Reshaping a nanobody against a KEOPS complex subunit

The target was a KEOPS complex subunit from Methanonatronarchaeia, or possibly one domain of it: MREPEVMGKLELETDSPEVVYGAVEPDNLPNIKTEVTDGKVVFRYTFDNIRQAIASLDDILKCVDVAEEVDSLWK

The starting binder was a nanobody: QVQLQESGGGLVQPGGSLRLSCAASGSTSGINLMGWYRQDPGKGRELVALIFNNGVADYAGSVKGRFTISRDNAKNTVYLEMSSLKPEDTAVYYCNARNLRDRENRAEFWGQGTQVTVSS

This is the structural model for those sequences.
């Protein structure tokens, strides 16, 4: 039985998208592409299997946590 | 443990320029964000500029176009190039470094500050 291919998109709305983009450092995870568009940070990902997806989603959630902390530094 | 050492402050006339430096030493491998804050007497510290390890930077609105933050990763040093200085830029400038990627060991470090005075 083949393991499923996992793909998706996460959009994060933020007042400081360029700073958030800097915080997430996307180049260490080649299966995740990150861009800034229309005031959002967009993560696009494709994983070969569920095990890879679980390990990588933790990294994405850490990026979101960092983004929230960075947003708060200006308030 | 991280130590931050600022330099480059001083007295300058309005319209002048200064370059601040902040050298980081110690256990710096977890630091992913550095920046400059400034503080007037009797007020809290105000964030002026931030820079990530990858060079992405951001600025307070009051300094955009006049200040430039940069970093030399090989030297673990961050610079603030200040131009077109105004009397309202007078403050103690503090270097700050943060580890924001390690939730269990989130850390923040401060330098001792360097005085910038803009006066005729």
């Amino acid at each position: 039985m083949r393991e499923p291919e996992v793909m998706g998109k996460l959009e994060l709305e933020t007042d400081s998208p360029e700073v958030v983009y800097g915080a997430v450092e996307p180049d260490n995870l080649p299966n995740i592409k990150t861009e800034v568009t229309d005031g959002k940070v967009v993560f696009r990902y494709t994983f070969d299997n569920i095990r890879q997806a679980i390990a990588s989603l933790d990294d994405i959630l850490k990026c979101v946590d960092v983004a929230e902390e960075v947003d708060s530094l200006w308030k | 443990q991280v130590q931050l050492q600022e330099s480059g402050g001083g007295l300058v006339q309005p319209g002048g320029s200064l370059r601040l430096s902040c050298a980081a030493s110690g256990s710096t491998s977890g630091i992913n964000l550095m920046g400059w804050y400034r503080q007037d007497p009797g007020k809290g510290r105000e964030l002026v500029a931030l820079i990530f390890n990858n060079g992405v930077a951001d600025y307070a609105g009051s300094v955009k176009g006049r200040f430039t933050i940069s970093r030399d990763n090989a030297k673990n040093t961050v610079y603030l190039e200040m131009s077109s200085l105004k009397p309202e830029d007078t403050a103690v400038y503090y270097c700050n470094a943060r580890n924001l990627r390690d939730r269990e060991n989130r850390a923040e470090f401060w330098g001792q500050g360097t005085q910038v005075t803009v006066s005729s």

Residues are numbered sequentially along each chain, without an antibody numbering scheme. Every structure and binding effect described here was predicted by computation, and none was measured.

The site was mostly helical. The target offered a nonpolar surface made of V19, G22, A23, V66, L73 and W74, along with the acidic residues E25, D65 and E69. The binder's CDR2 loop and nearby framework covered the target's V19, G22 and W74, while its CDR3 loop reached the acidic residues with arginines. This design served as the first running best.

Candidate 1 combined N53Q in CDR2 with L100K and R106S in CDR3. N53 had no steady partner, L100 lay against target V66, and R106 formed salt bridges with target D65 and E69. Introducing these mutations lowered the predicted affinity, and they were dropped. K100 only grazed target A23, V24 and C63, neither Q53 nor S106 held a contact, and binder R98 left target L73. Lost nonpolar contact and charge pairing probably mattered, though no single mutation could be blamed.

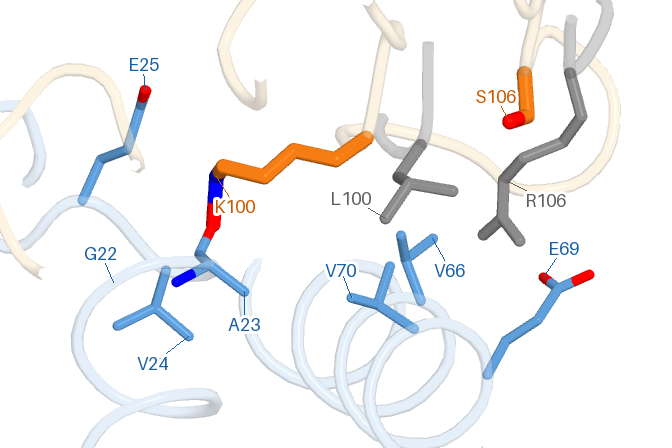
L100K and R106S near target V66 and E69, with old side chains gray, new ones orange and target residues blue. The close-ups each come from a single predicted structure, whose polar contacts are dashed; the discussion ignores those that don't recur across predictions.

Candidate 2 carried R101Y in CDR3. The arginine formed a salt bridge with target E25 and a hydrogen bond to the backbone of target A23. The computed binding verdict was neutral, so the running best stood. Tyrosine kept the hydrogen bond and rested against target A23, E25 and V66, perhaps making up for the missing charge.

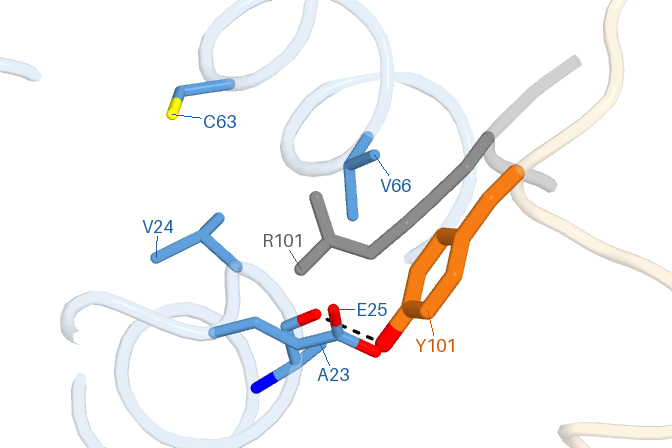
R101Y beside target A23, E25 and V66.

Candidate 3, R101V, put a short, branched side chain in place of the same arginine, the partner of target A23 and E25. Modelled engagement of the target persisted essentially unchanged, and the mutation was not kept. Valine merely brushed target V66, while binder R103 gained a salt bridge to target E68 and binder R106 lost its bridge to target D65. The contacts of R101 appeared dispensable.

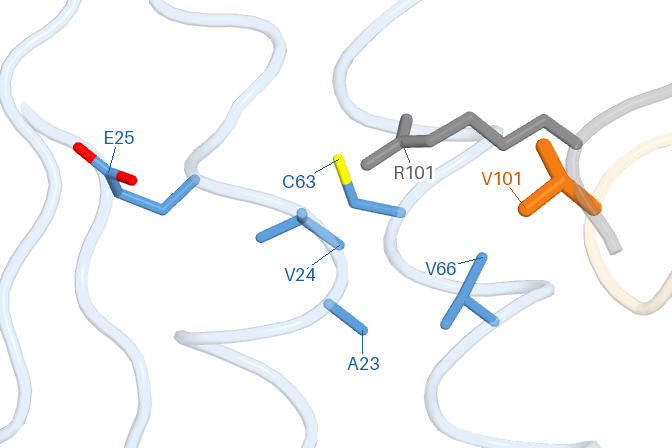
R101V beside target A23, E25 and V66.

Candidate 4 carried Y59G, removing a CDR2 ring that only skimmed target W74. Introducing glycine reduced the expected affinity, and tyrosine stayed. The variant could not be placed reliably on the target. So faint a contact hardly explained the loss; the ring may have supported the nanobody's own structure, which a flexible glycine could loosen.

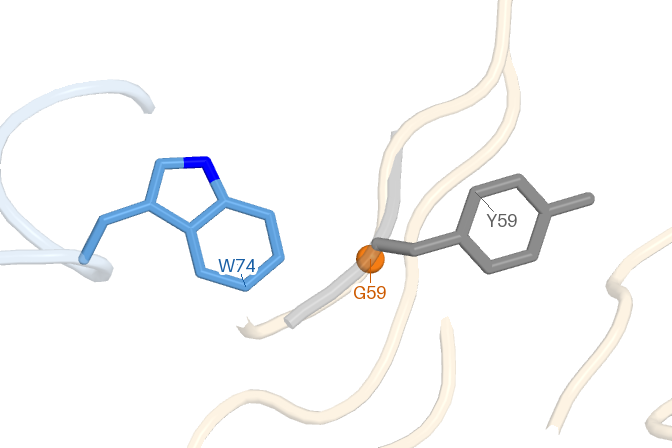
Y59G near target W74.

Candidate 5, R101S, exchanged the arginine that reached target A23 and E25 for a small polar residue. For this mutation the predicted verdict was neutral, and arginine remained. Serine made no lasting contact, which strengthened the inference that this side chain contributed little. An exposed salt bridge often gains little over the interactions its charges would make with water.

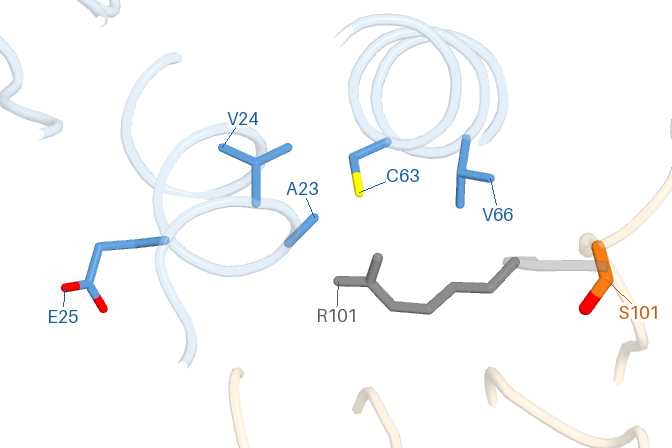
R101S beside target A23, V24 and E25.

Candidate 6 carried F52I in CDR2, where phenylalanine covered target V19, G22 and A23. Predicted engagement intensified, and the variant became the running best. Isoleucine covered the same residues, but its neighbors adjusted: binder L33 reached target L73, and binder L50 and V56 reached target V19, while binder V56 left target G22 and binder D58 left target V19. The smaller side chain may have let the surrounding surface settle more snugly.

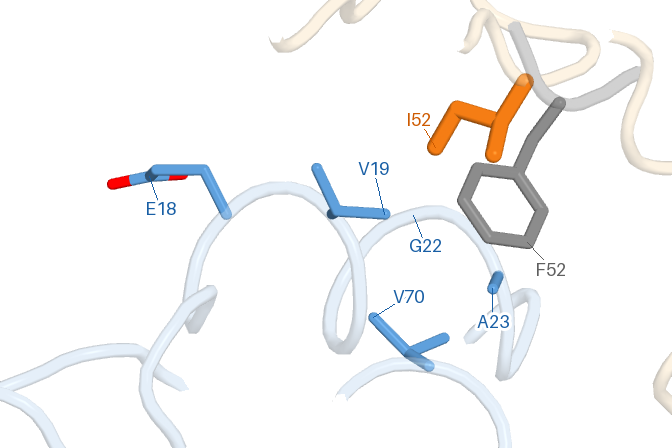
F52I against target V19, G22 and A23.

Candidate 7 carried D102P, replacing a CDR3 aspartate that had no stable partner on the target. Introducing proline raised the predicted affinity greatly, and it was carried forward. Proline nestled against target V24, D27, K62 and C63. Binder N32 gained a hydrogen bond to the backbone of target A23, binder R101 paired with target D27, and binder R103 switched from target D65 to D59. The mutation probably helped by filling unused space and removing a negative charge from acidic surroundings.

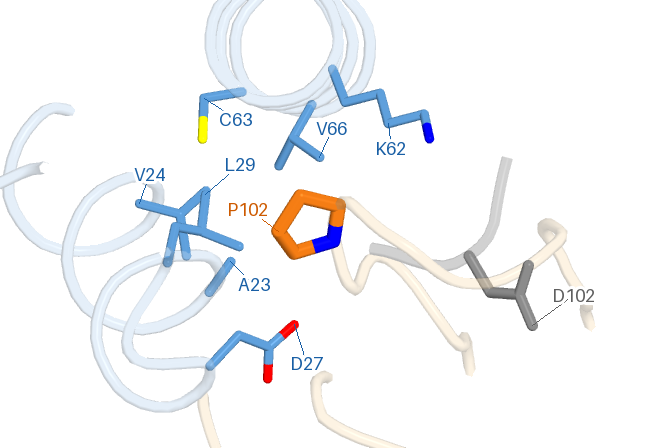
D102P among target V24, D27, K62 and C63, with the old binder laid onto the new pose.

Candidate 8, N99Q, lengthened a CDR3 amide that made no consistent target contact. The modelled binding verdict was neutral, leaving the running best in place. Glutamine also found no partner, which likely explained the indifference, although binder R101 moved from target D27 to E25 and binder P102 also left target D27.

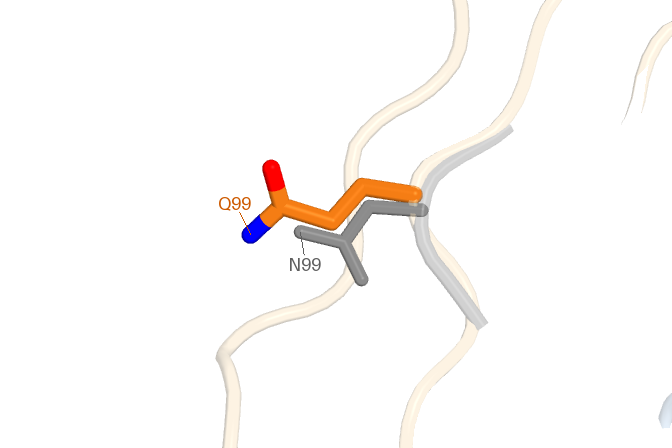
N99Q, with no target residue close enough to be drawn.

Candidate 9, Y59F, removed the hydroxyl from the tyrosine at the edge of target W74. Computed engagement stayed about the same, and tyrosine was retained. Phenylalanine touched that tryptophan just as lightly, and binder L33 lost contact with target L73. Set beside the glycine result, this suggested that the ring mattered more than its hydroxyl.

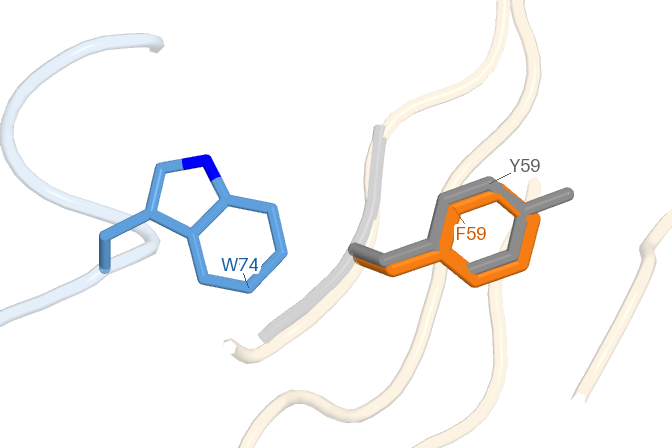
Y59F near target W74.

Candidate 10 carried P102R, replacing the proline seated against target V24, D27, K62 and C63. Introducing arginine roughly preserved the predicted affinity, so proline stayed. Arginine lay along target D27, D59 and C63, formed a salt bridge with that D59, and hydrogen bonded to target N28 and the V24 backbone. Proline's rigidity thus seemed unnecessary if another residue could occupy the site with suitable chemistry.

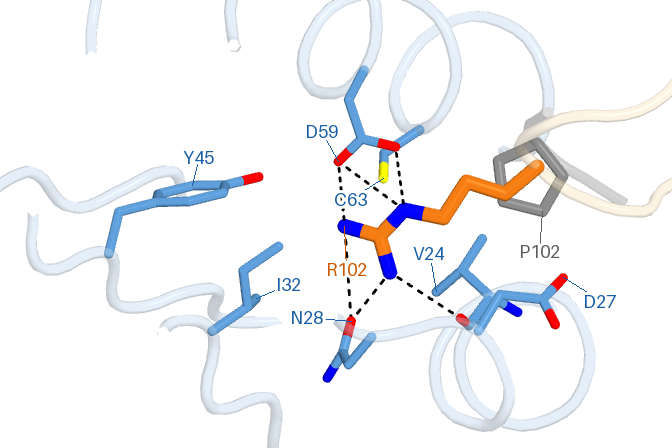
P102R among target V24, D27, N28, D59 and C63.

Candidate 11 combined I52F, V56S and P102R. I52 covered target V19, G22 and A23, V56 in CDR2 touched target E18 and V19, and P102 occupied the site around target V24 and C63. The predicted verdict was strongly unfavorable, and the set was discarded. Neither F52 nor S56 reached target V19, R102 contacted only target D59 and K62, and binder N32 and L33 lost their contacts. Restoring phenylalanine plausibly contributed, given candidate 6, but its share could not be separated.

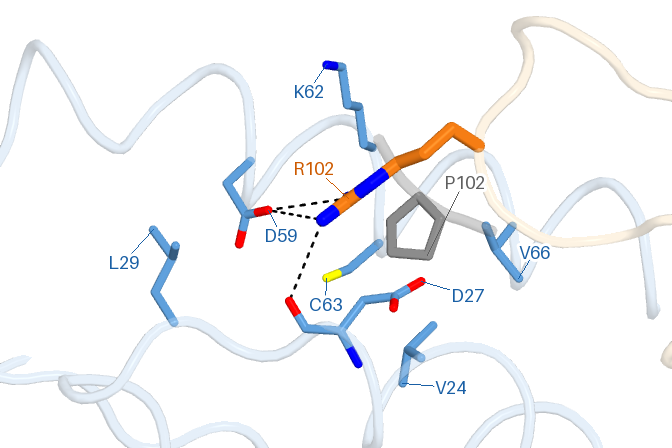
P102R near target V24, D59 and K62.

Candidate 12, I52L, moved the branch point of the side chain facing target V19, G22 and A23. Expected engagement held about level, and isoleucine remained. Leucine covered the same patch, although binder L33 slipped from target L73 and binder V56 from target V19. Either aliphatic shape seemed to suit this stretch of helix.

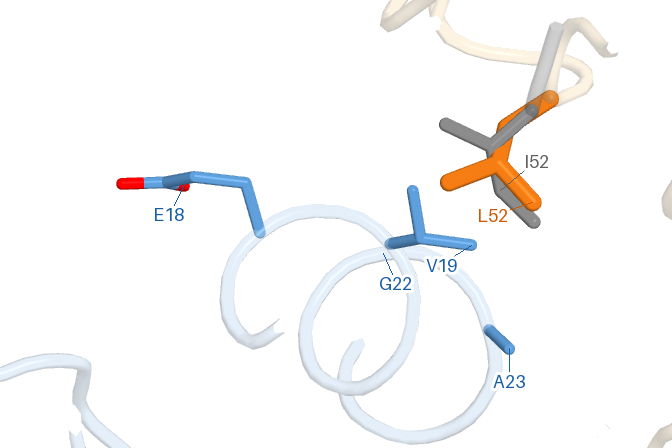
I52L against target V19, G22 and A23.

Candidate 13 combined V56S, N99Q and N105D. V56 touched target E18 and V19, whereas the two CDR3 asparagines had no regular partners. Introducing the three mutations raised the computed affinity, and all entered the running best. S56 kept only target E18, and Q99 and D105 remained unengaged. Elsewhere, binder L50 shifted from target V19 to L73, binder D58 reached target S16, and binder L100 reached target V66, while binder N32 and L33 lost contacts. The mutated residues' own contacts did not explain the gain, which may have come from a subtle reseating.

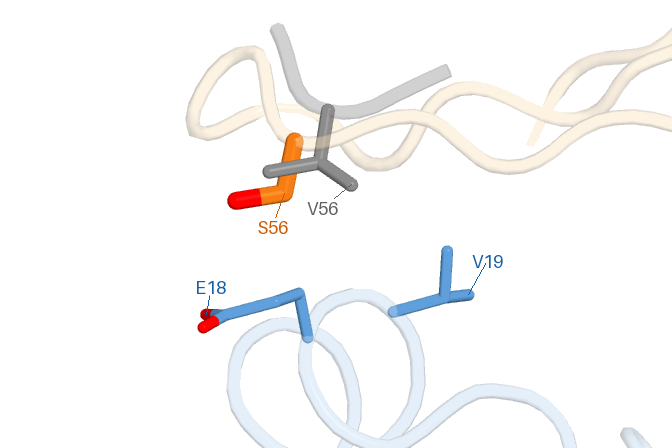
V56S beside target E18 and V19.

Candidate 14 carried A57P, at a CDR2 alanine in only glancing contact with target V19. The binding verdict was predicted to be neutral, and alanine stayed. Proline was equally peripheral. Binder R103 gained a salt bridge to the target's D58, and binder R98 lost its bridge to target E69, changes that were apparently minor or offsetting.

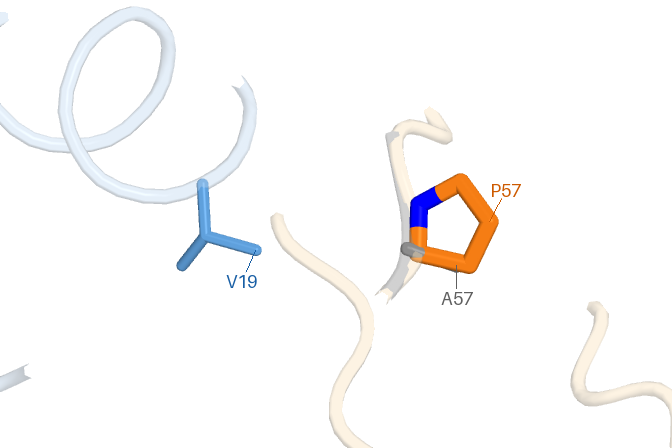
A57P near target V19.

Candidate 15 combined A57M, D58Y and R98L. In the binder, A57 grazed target V19, D58 in CDR2 hydrogen bonded to target S16 and leaned on target W74, and R98 in CDR3 paired with target E69 and touched target L73. Modelled engagement waned sharply, and the mutations were dropped. No dependable bound arrangement emerged, so the cause remained uncertain. Added bulk in CDR2 and the loss of polar partners were both possible reasons.

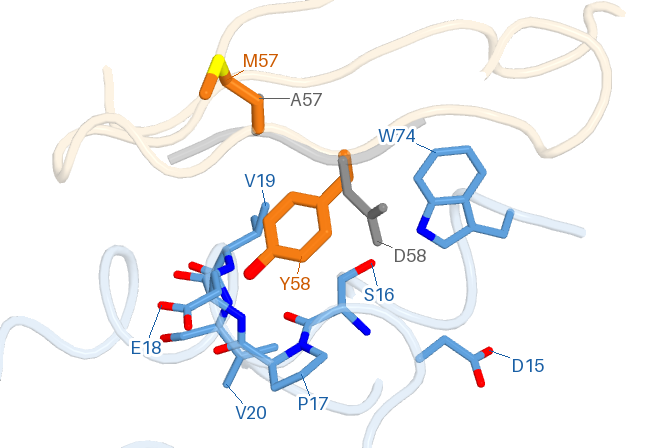
D58Y and A57M near target S16, V19 and W74, with the variant laid onto the earlier design's pose.

Candidate 16, P102D, restored aspartate where proline now contacted target V24, K62, C63 and V66. Introducing it lowered the predicted affinity greatly, and proline was retained. Aspartate found no steady partner, binder R101 lost target E25, and binder I52 lost target V19. Mirroring candidate 7, this supported the view that a short, acidic side chain was poorly suited to a partly nonpolar site with acidic neighbors.

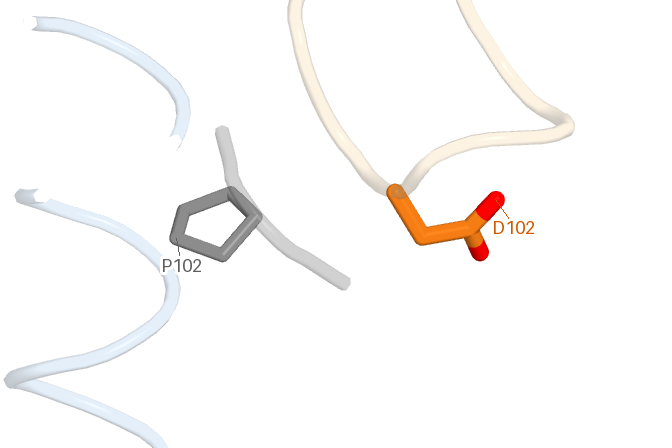
P102D, with the old binder laid onto the new pose and no target residue close enough to be drawn.

Candidate 17 combined D58S, L100W and R106S. Binder D58 contacted target S16 and W74, L100 lay against target V66 and E69, and R106 paired with target E69. The computed verdict was strongly unfavorable, and the running best stood. The binder shifted on the target. S58 hydrogen bonded to target W74, and W100 spread over target K62, D65, V66 and E69, hydrogen bonding to D65. Other binder residues reached target V66 and V70, but S106 was unpaired, I52 lost target V19 and G22, and S56 lost target E18. The bulky tryptophan may have levered CDR2 out of place, though it was never tested alone.

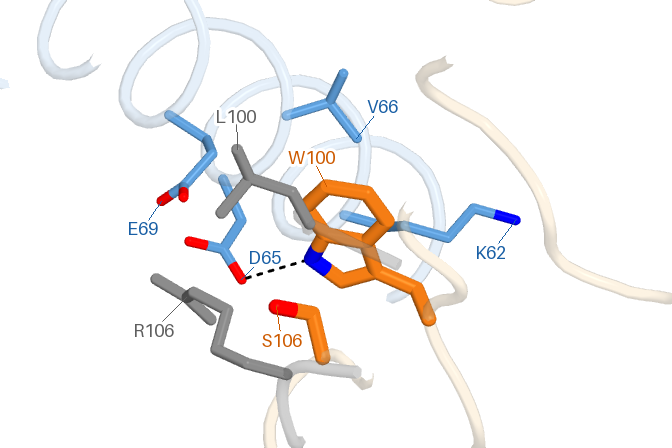
L100W and R106S near target K62, D65, V66 and E69, with the old binder laid onto the new pose.

Candidate 18, R103D, reversed the charge of a CDR3 residue paired with target D59. Predicted engagement persisted with little change, and arginine was kept. Aspartate formed a salt bridge with target K62 instead, while binder R98 lost its bridge to target E69. With both charges available nearby on the target, this position could apparently use either.

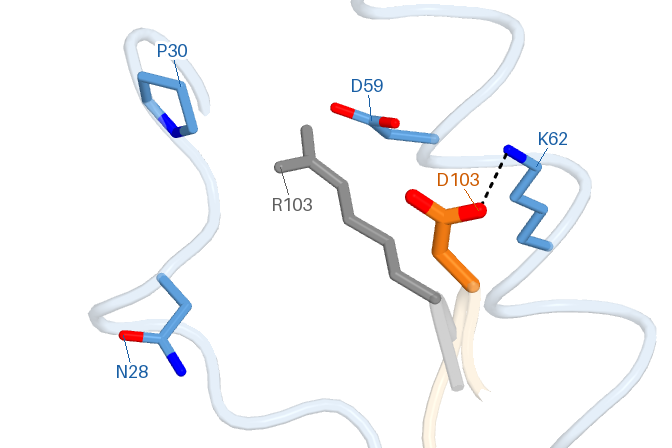
R103D near target D59 and K62.

The best design overall was candidate 13, which carried F52I, V56S, N99Q, D102P and N105D and was predicted to bind far better than the start.

Its sequence was: QVQLQESGGGLVQPGGSLRLSCAASGSTSGINLMGWYRQDPGKGRELVALIINNGSADYAGSVKGRFTISRDNAKNTVYLEMSSLKPEDTAVYYCNARQLRPREDRAEFWGQGTQVTVSS

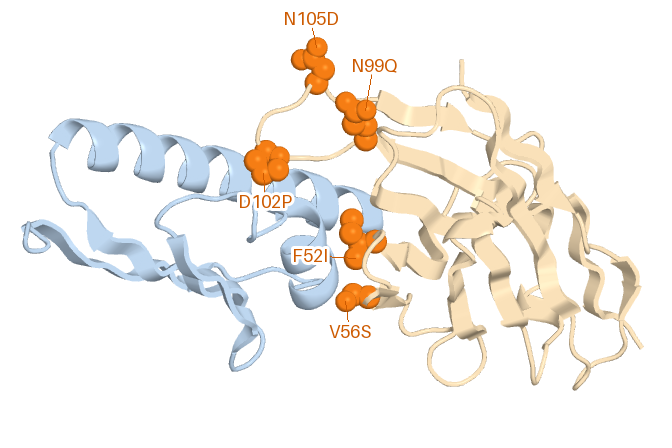
The whole final complex, with the target pale blue, the binder pale orange and side chains that differ from the start as orange spheres.

The predictions favored a binder that covered the target's nonpolar helical surface with moderately sized side chains. The clearest preferences were at binder position 52, where isoleucine or leucine suited target V19, G22 and A23, and position 102, where proline filled the site by target V24 and C63. Arginine matched that proline as a lone mutation. Around them, binder L47 and L50 covered target L73 and W74, binder D58 hydrogen bonded to target S16, binder L100 met target V66, and binder R98 and R106 paired with target E69. Positions 101 and 103 tolerated very different side chains despite their salt bridges, and the gain from V56S, N99Q and N105D belonged to the group.

The predictions disfavored aspartate at binder position 102, phenylalanine at 52 and glycine in place of the aromatic ring at 59. They also disfavored every combination that replaced binder D58, R98, L100 or R106, so those residues were the safer choices, although none was tested in isolation.